A small binder along the edge of a fish galectin

A phenylalanine sits on a helix near the end of our target, a galectin from Astyanax mexicanus, at a site where that helix meets a set of strands. We follow a 91-residue minibinder against this site, comparing each candidate with the baseline, the best design so far. All structures and effects on binding come from computer modelling, and none has been measured.

The target: VLLQVMPYTSPLSGGITLIHLFFSFLSFTINLQSGPSNSDDRAFHFNPRMGQRVAMNSFRNGKWESEESASVEPFTSGAPFTMFFVTTPQGYEVYVNGFQHCLFKHRIPLEKVTTLIIRGDVSVNLLGTIDVSNALNSFVQRIQKN

The starting binder: MEENEASLNMKVTFFNVNNGERIELDVTFTYRKGDDGEVVVSVTISVDPDSYYFRVTSPLIYAALAELLRIFADPLPKDDGVKVEVELEEV

In silico complex, binder last:
């Protein structure tokens, strides 16, 4: 599948992107980009590769930067799953089926992200964005104290 | 107005992958702590009950919101004193 969302506004800290997928057997990518083209900068390239690893990187000024890796363990071939991409001041926290999977620290200013692209061997059932109107940290702190 | 009560309001926008339609929901999480120490987190969704798209997609929406709540509640003991309730509020 190829799915492109433009405009995609990366909310300020506390913004959340919800993606519900049926996953197939190979690999897929989720890119947060500065525009729709293959040459545009990619703030966050998230690439689960079944049976290997999750590859993460940025693409800037025509070049890939240093790759980071995370476990492929949460991604099961042929099973549905839900992901949240949570934008924080430090970076993008990625949740898979309710559990934090990884954190990708910001390299490209989050204000430059305008485009979400999903590509590869997946079926997207639900795609959404969440714009939090209250202080997320205050709410979490109240729950944590109790 | 209770100090043992807090809320978080969210605007959730879904993108219909088949036709590009955007559908917005107002979602409120409300935290309450009772005198016995039980913590209840309530999820309220303001929806148009006549929306055909919402009716056919609502099971996935509820599942996704339940996952979102687990993210917010992750710092809490998951098996101890936290009850989650989901309510629809029609508008």

That phenylalanine is the target's Phe139, and binder residues Ala6, Leu8 and Tyr31 rest against it. The binder's first strand pairs with the target's backbone from Leu127 to Ser133, while its helix covers the target's Leu18, Phe84 and Tyr95.

We begin with E2Q+F72K, which is expected to bind about as well as the baseline. Binder Glu2 only grazes the target, so little is lost there. Lys72 trades packing on the target's Leu136 for a hydrogen bond to its Asn137, perhaps an even exchange. The baseline stays.

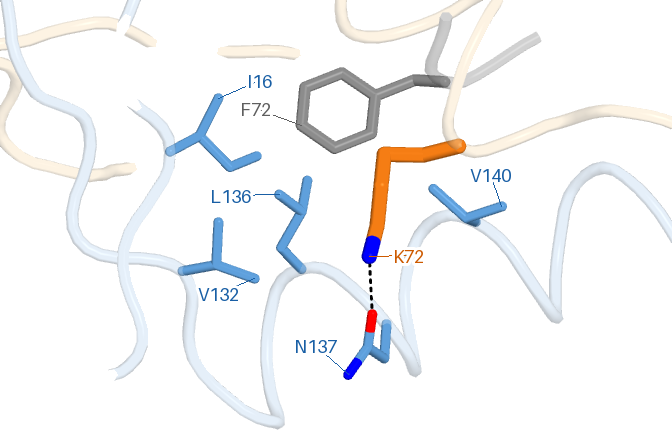
F72K near the target's Leu136 and Asn137, with the old side chain gray, the new one orange and target residues blue. Here and below, any dashes link polar atoms that lie close in one sampled model; a bond that most other predictions lack is treated as absent in the text.

A64G+I71T is expected to be a weaker binder. Binder Ala64 lies on the target's Leu18, and Ile71 on its Phe84, Tyr95 and Gly98. The candidate cannot be placed reliably, so we can only infer the cause: both mutations remove nonpolar surface, and glycine tends to loosen a helix.

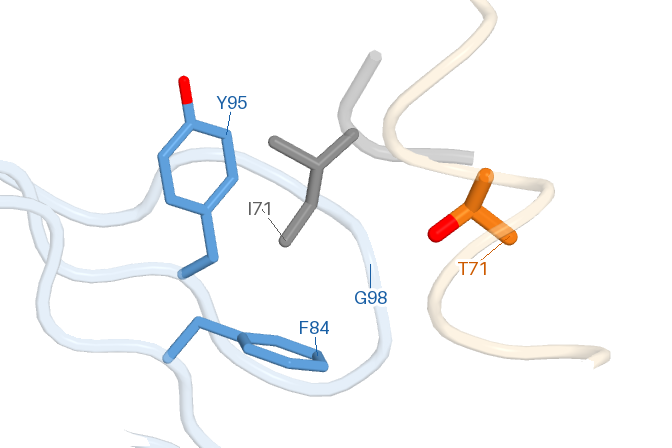
I71T laid onto the earlier pose, beside the target's Phe84, Tyr95 and Gly98.

For N19I+D74Q, the prediction is a stronger binder. Neither position has a steady contact beforehand, and afterwards Gln74 merely brushes the target's Gly98 and Phe99. Elsewhere, binder Val17 gains backbone hydrogen bonding with the target's Asn125. That longer strand pairing may help, though we cannot credit either mutation alone. This becomes the baseline.

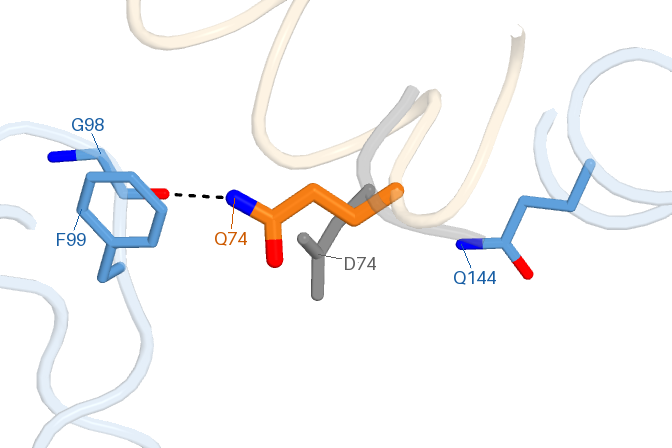
D74Q beside the target's Gly98, Phe99 and Gln144.

With A64N+I71V, we expect weaker binding. Val71 keeps the partners Ile71 had, and Asn64 even adds hydrogen bonds to the target's His20 and Thr82. But binder Leu60 loses the target's Leu126, and binder Leu68 loses its Ile16. Possibly the larger, polar side chain disturbs the seating of the helix.

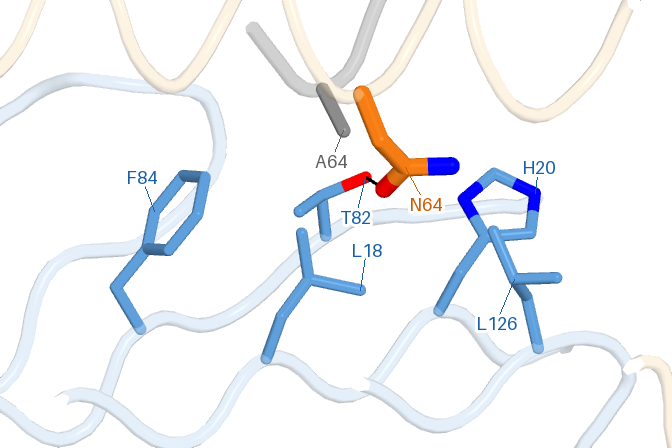
A64N among the target's Leu18, His20, Thr82 and Leu126.

E3M+T57M comes out as a far weaker binder in the prediction. Binder position 3 gives up a faint touch on the target's Arg142, and position 57 stays marginal beside its Leu126. Binder Phe29 and Tyr31 lose contacts with the target's helix, but the mutated positions hardly explain so large a drop.

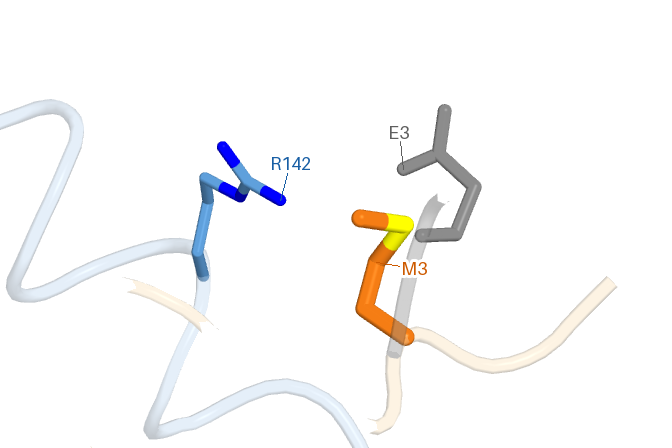
E3M near the target's Arg142.

Next is E2D+E5F+L8Y+L69K, expected to be a weaker binder. Position 5 loses its backbone hydrogen bond to the target's Arg142. Tyr8 keeps the target's Phe139 but exchanges its Leu136 for Ala135, perhaps fitting less neatly than leucine. Binder Asp2 and Lys69 make no steady contact.

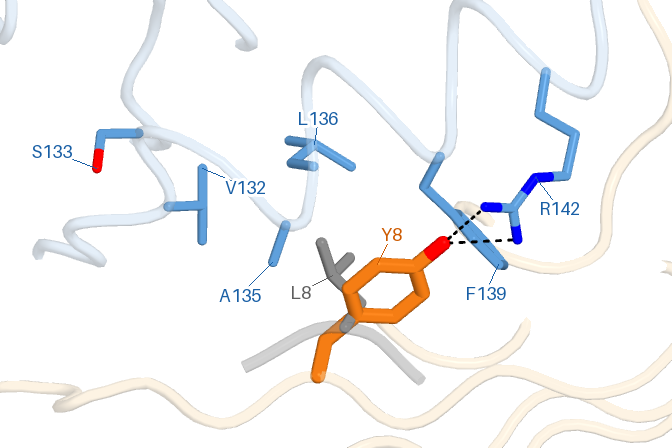
L8Y beside the target's Ala135, Leu136 and Phe139.

A6K+F15V is also predicted to bind more weakly. Lys6 still lies against the target's Arg142, now pairing two positive side chains. Val15 preserves backbone pairing with the target's Leu127 but loses the packing that the ring supplied. Either could be costly.

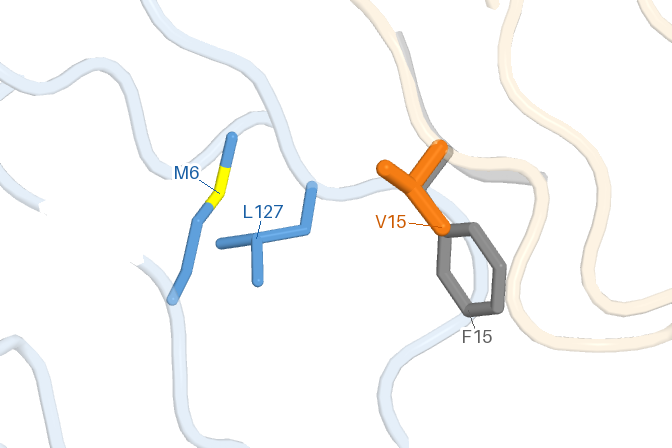
F15V near the target's Met6 and Leu127.

From K11H+Y31K+L60V+L76F we expect a weaker binder. His11 keeps the backbone pairing and Val60 still packs, but Phe76 loses the target's Ile143. Binder Tyr31, which packs on the target's Arg142, Ile143 and Asn146, becomes a lysine close to that arginine. Repulsion in place of aromatic packing is a plausible cost.

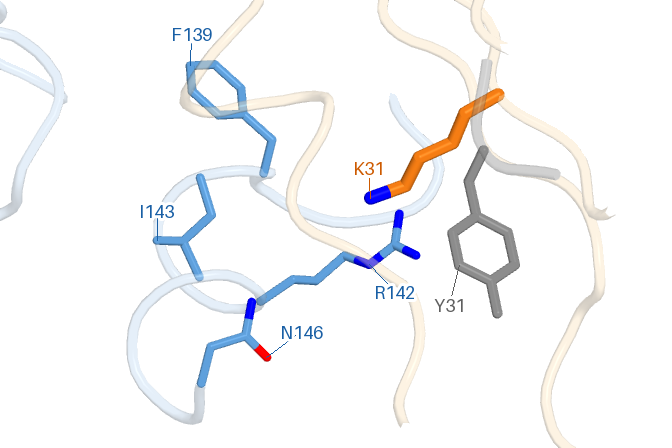
Y31K facing the target's Phe139, Arg142, Ile143 and Asn146.

N9D+T13S+I71V+L76A is expected to be a stronger binder. Position 9 goes from a loose touch to backbone hydrogen bonding with the target's Ser133. Ser13 and Val71 keep their predecessors' contacts, while Ala76 lets go of the target's Ile143. Firmer strand pairing may outweigh that loss. All four mutations pass into the baseline, and the tolerance of valine here casts suspicion on Asn64 in the earlier pair.

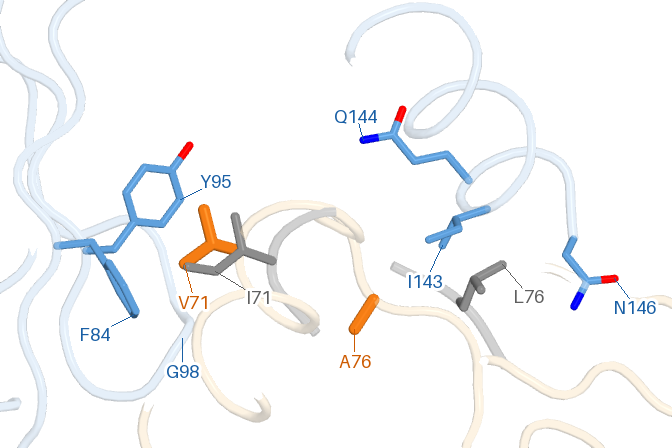
I71V and L76A with the target's Phe84, Tyr95, Gly98 and Ile143.

A6E+F15Y yields a binder predicted to be weaker. Glu6 forms a salt bridge with the target's Arg142, and Tyr15 adds packing on its Leu127. Yet binder Asp9 and Lys11 lose their backbone pairing with the target's Ser133 and Asp131. The local gains may come at the expense of the strand.

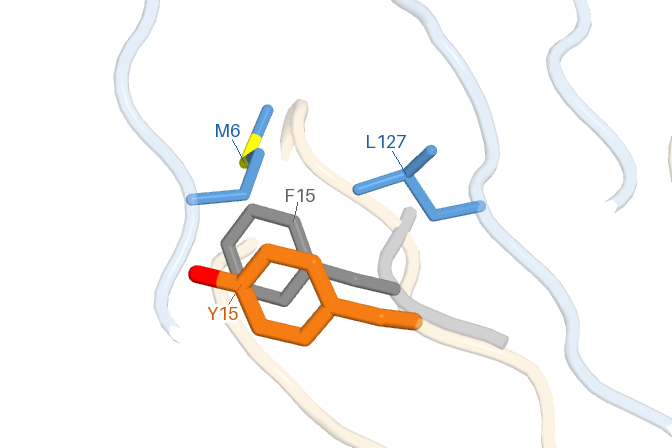
F15Y beside the target's Met6 and Leu127.

Weaker binding is likewise expected of N4Q+P75K. Both positions start with only faint contacts. Gln4 now hydrogen bonds to the backbone of the target's Asn146, and Lys75 reaches its Glu93, forming a salt bridge, and its Leu136. However, binder Asp9 again loses its pairing, and removing proline may free a loop that was usefully stiff.

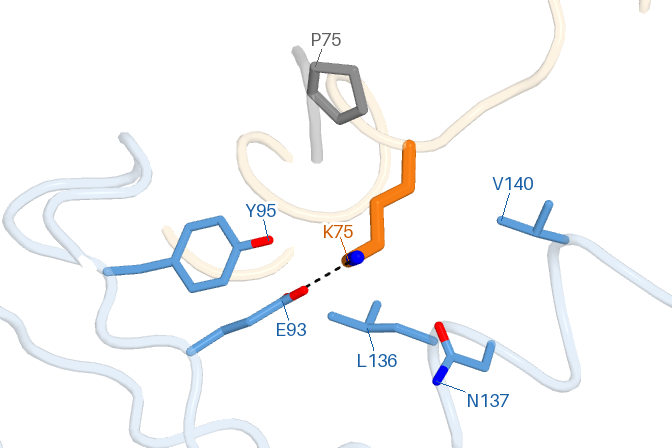
P75K near the target's Glu93 and Leu136, with the old binder laid onto the new pose.

N4G+F14L+E67T+Q74R leaves the expected binding essentially unchanged. Gly4 makes no steady contact, and Leu14 keeps the target's Leu126 while losing its Gly128. Thr67 and Arg74 both give up hydrogen bonds to the backbone of the target's Gly98. Those bonds may be dispensable, or their loss may be offset. We keep the baseline.

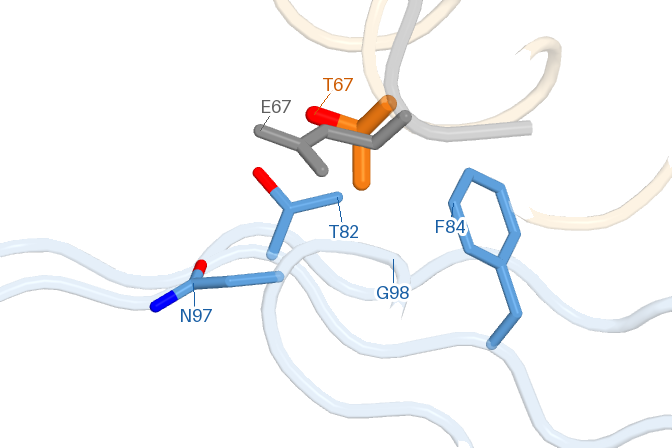
E67T beside the target's Thr82, Phe84, Asn97 and Gly98.

N4Q+N18K is expected to be neither stronger nor weaker. Position 4 still just skims the target's Arg142, and position 18 moves its hydrogen bond from the target's Asn125 to its Ser123. This neutral result suggests that P75K was the more costly partner of N4Q earlier.

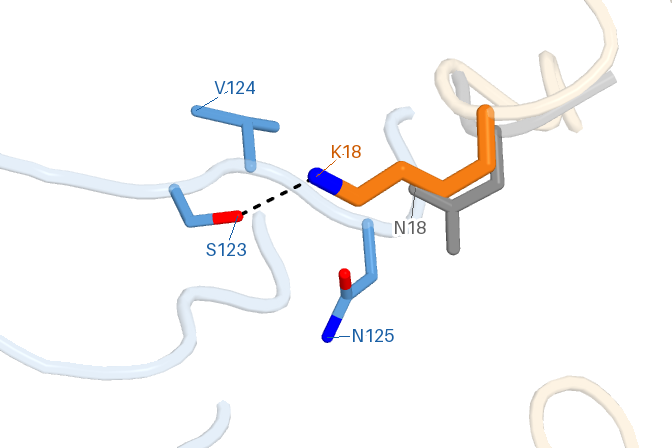
N18K with the target's Ser123, Val124 and Asn125.

S13T+F14Y+Y31D+Q74M is expected to be a much weaker binder. No dependable arrangement emerges, so the new contacts are unknown. Thr13 merely restores the starting residue, and Met74 has no amide for hydrogen bonding. Tyr14 brings a hydroxyl toward the target's Leu126, while Asp31 removes a ring from its Phe139 and Ile143. Both could upset nonpolar packing.

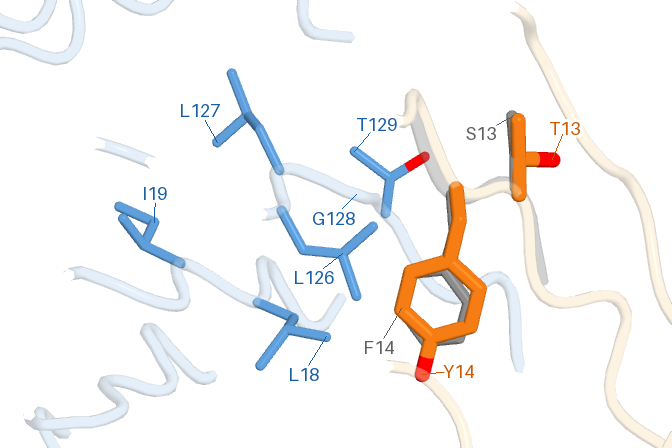
F14Y and S13T near the target's Leu126, Gly128 and Thr129.

With F15Y+V17P, the predicted binder is weaker. Tyr15 adds packing on the target's Met6 and Leu127. Proline, though, has no backbone amide hydrogen to donate, and position 17 loses its pairing with the target's Asn125 along with its packing on Leu127. The strand probably frays at this end.

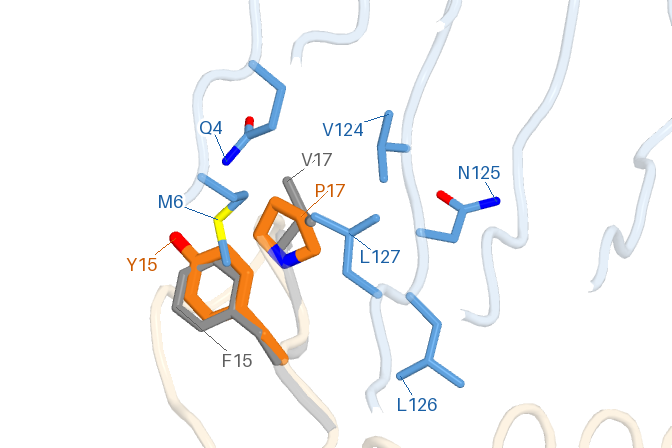
V17P and F15Y along the target's Met6, Val124, Asn125 and Leu127.

Y31D+E67Y is predicted to bind far more weakly. Again the complex cannot be placed with confidence. Tyr67 may be too bulky for the space glutamate occupies by the target's Thr82, Phe84 and Asn97. Asp31 recurs from another large drop, which points to the lost ring at position 31 without isolating it.

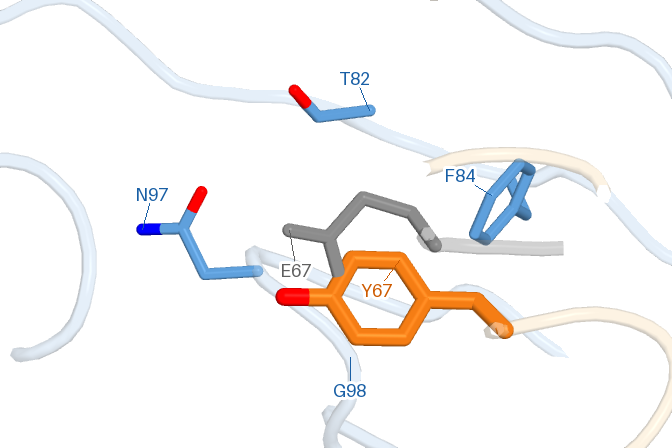
E67Y by the target's Thr82, Phe84 and Asn97.

We expect F14L+N16D+F29L+P75M to be a weaker binder. Leu14 retains the target's Leu126 but not its Gly128, Leu29 retains its Phe139, and Asp16 remains peripheral. Met75 even gains the target's Val140. These contacts explain little, though replacing binder Pro75 once more accompanies a decline.

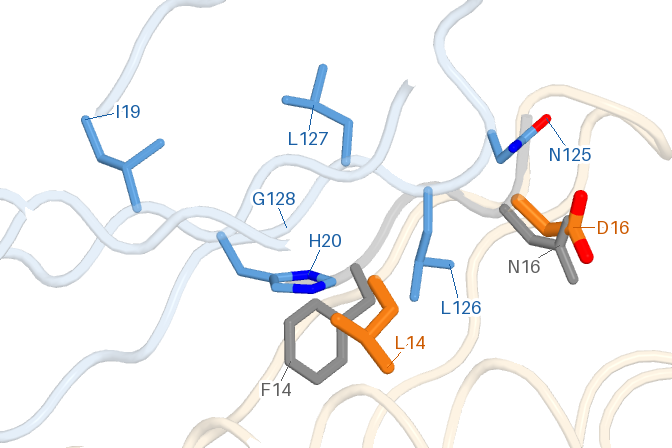
F14L and N16D near the target's Asn125, Leu126 and Gly128.

F14L+E67K is expected to give a stronger binder. Leu14 packs on the target's Leu126 as it did in earlier candidates. Lys67 keeps the target's Thr82 and Asn97 but loses its Phe84 and the hydrogen bond to its Gly98. The contacts do not account for the gain, and F14L has now accompanied neutral, weaker and stronger predictions. Both mutations enter the baseline.

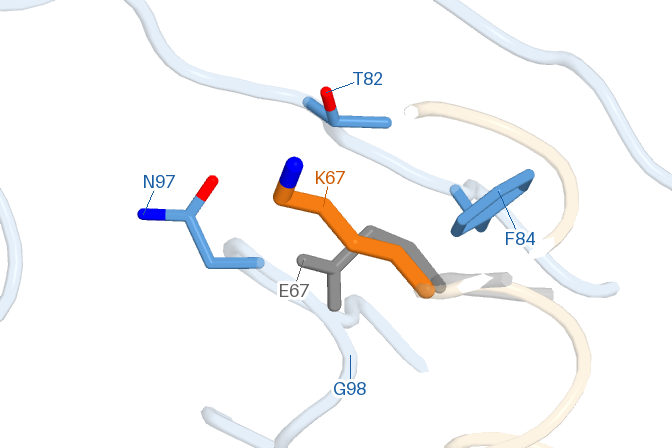
E67K beside the target's Thr82, Phe84, Asn97 and Gly98.

For F15Y+A64N, a far weaker binder is expected. Tyr15 keeps its backbone pairing, but position 64 leaves the target's Leu18 for its Thr82 and Asn97. The whole binder shifts, and its Asp9 comes unpaired from the target's Ser133. As before, asparagine seems to unseat a helix that alanine lets lie close, although Tyr15 may contribute.

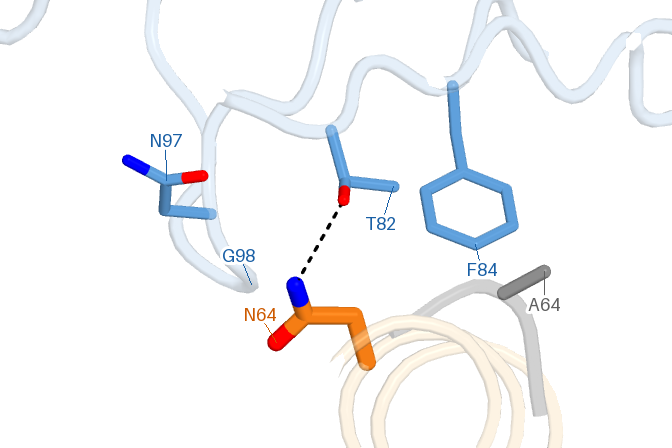
A64N near the target's Thr82 and Asn97, with the old binder laid onto the new pose.

The best design overall therefore carries N9D+T13S+F14L+N19I+E67K+I71V+D74Q+L76A. It is expected to be a far stronger binder than the starting design, and its interface is modelled with confidence.

Its sequence: MEENEASLDMKVSLFNVNIGERIELDVTFTYRKGDDGEVVVSVTISVDPDSYYFRVTSPLIYAALAKLLRVFAQPAPKDDGVKVEVELEEV

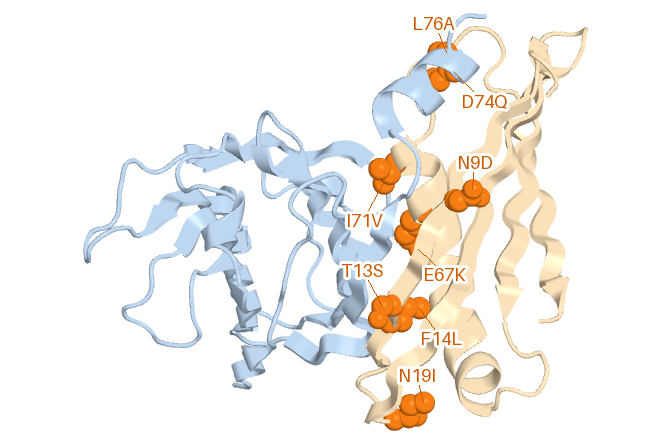
The final complex, with the target pale blue, the binder pale orange and side chains that differ from the start as orange spheres.

So what does this target want? The predictions favor an unbroken binder strand from position 9 to 17, paired with the target's backbone from Ser133 to Asn125. Nonpolar side chains at binder positions 8, 10, 12 and 14 cover the target's Phe139, Val132, Ile130 and Leu126. They also favor keeping phenylalanine at 15, and tyrosine at 31 against the target's Phe139 and Ile143.

On the binder's helix, the predictions favor alanine at 64 over the target's Leu18, leucine at 68, and valine or isoleucine at 71 over its Phe84 and Tyr95. Position 67 accepts glutamate, threonine or lysine, and the following loop appears to prefer its proline at 75.

Since mutations always came in groups, the cautions are inferences: avoid charge at binder position 31, glycine or asparagine at 64, tyrosine at 15 or 67, and proline at 17. Above all, the predictions give little reward for a new salt bridge or hydrogen bond when the strand pairing or helix packing gives way.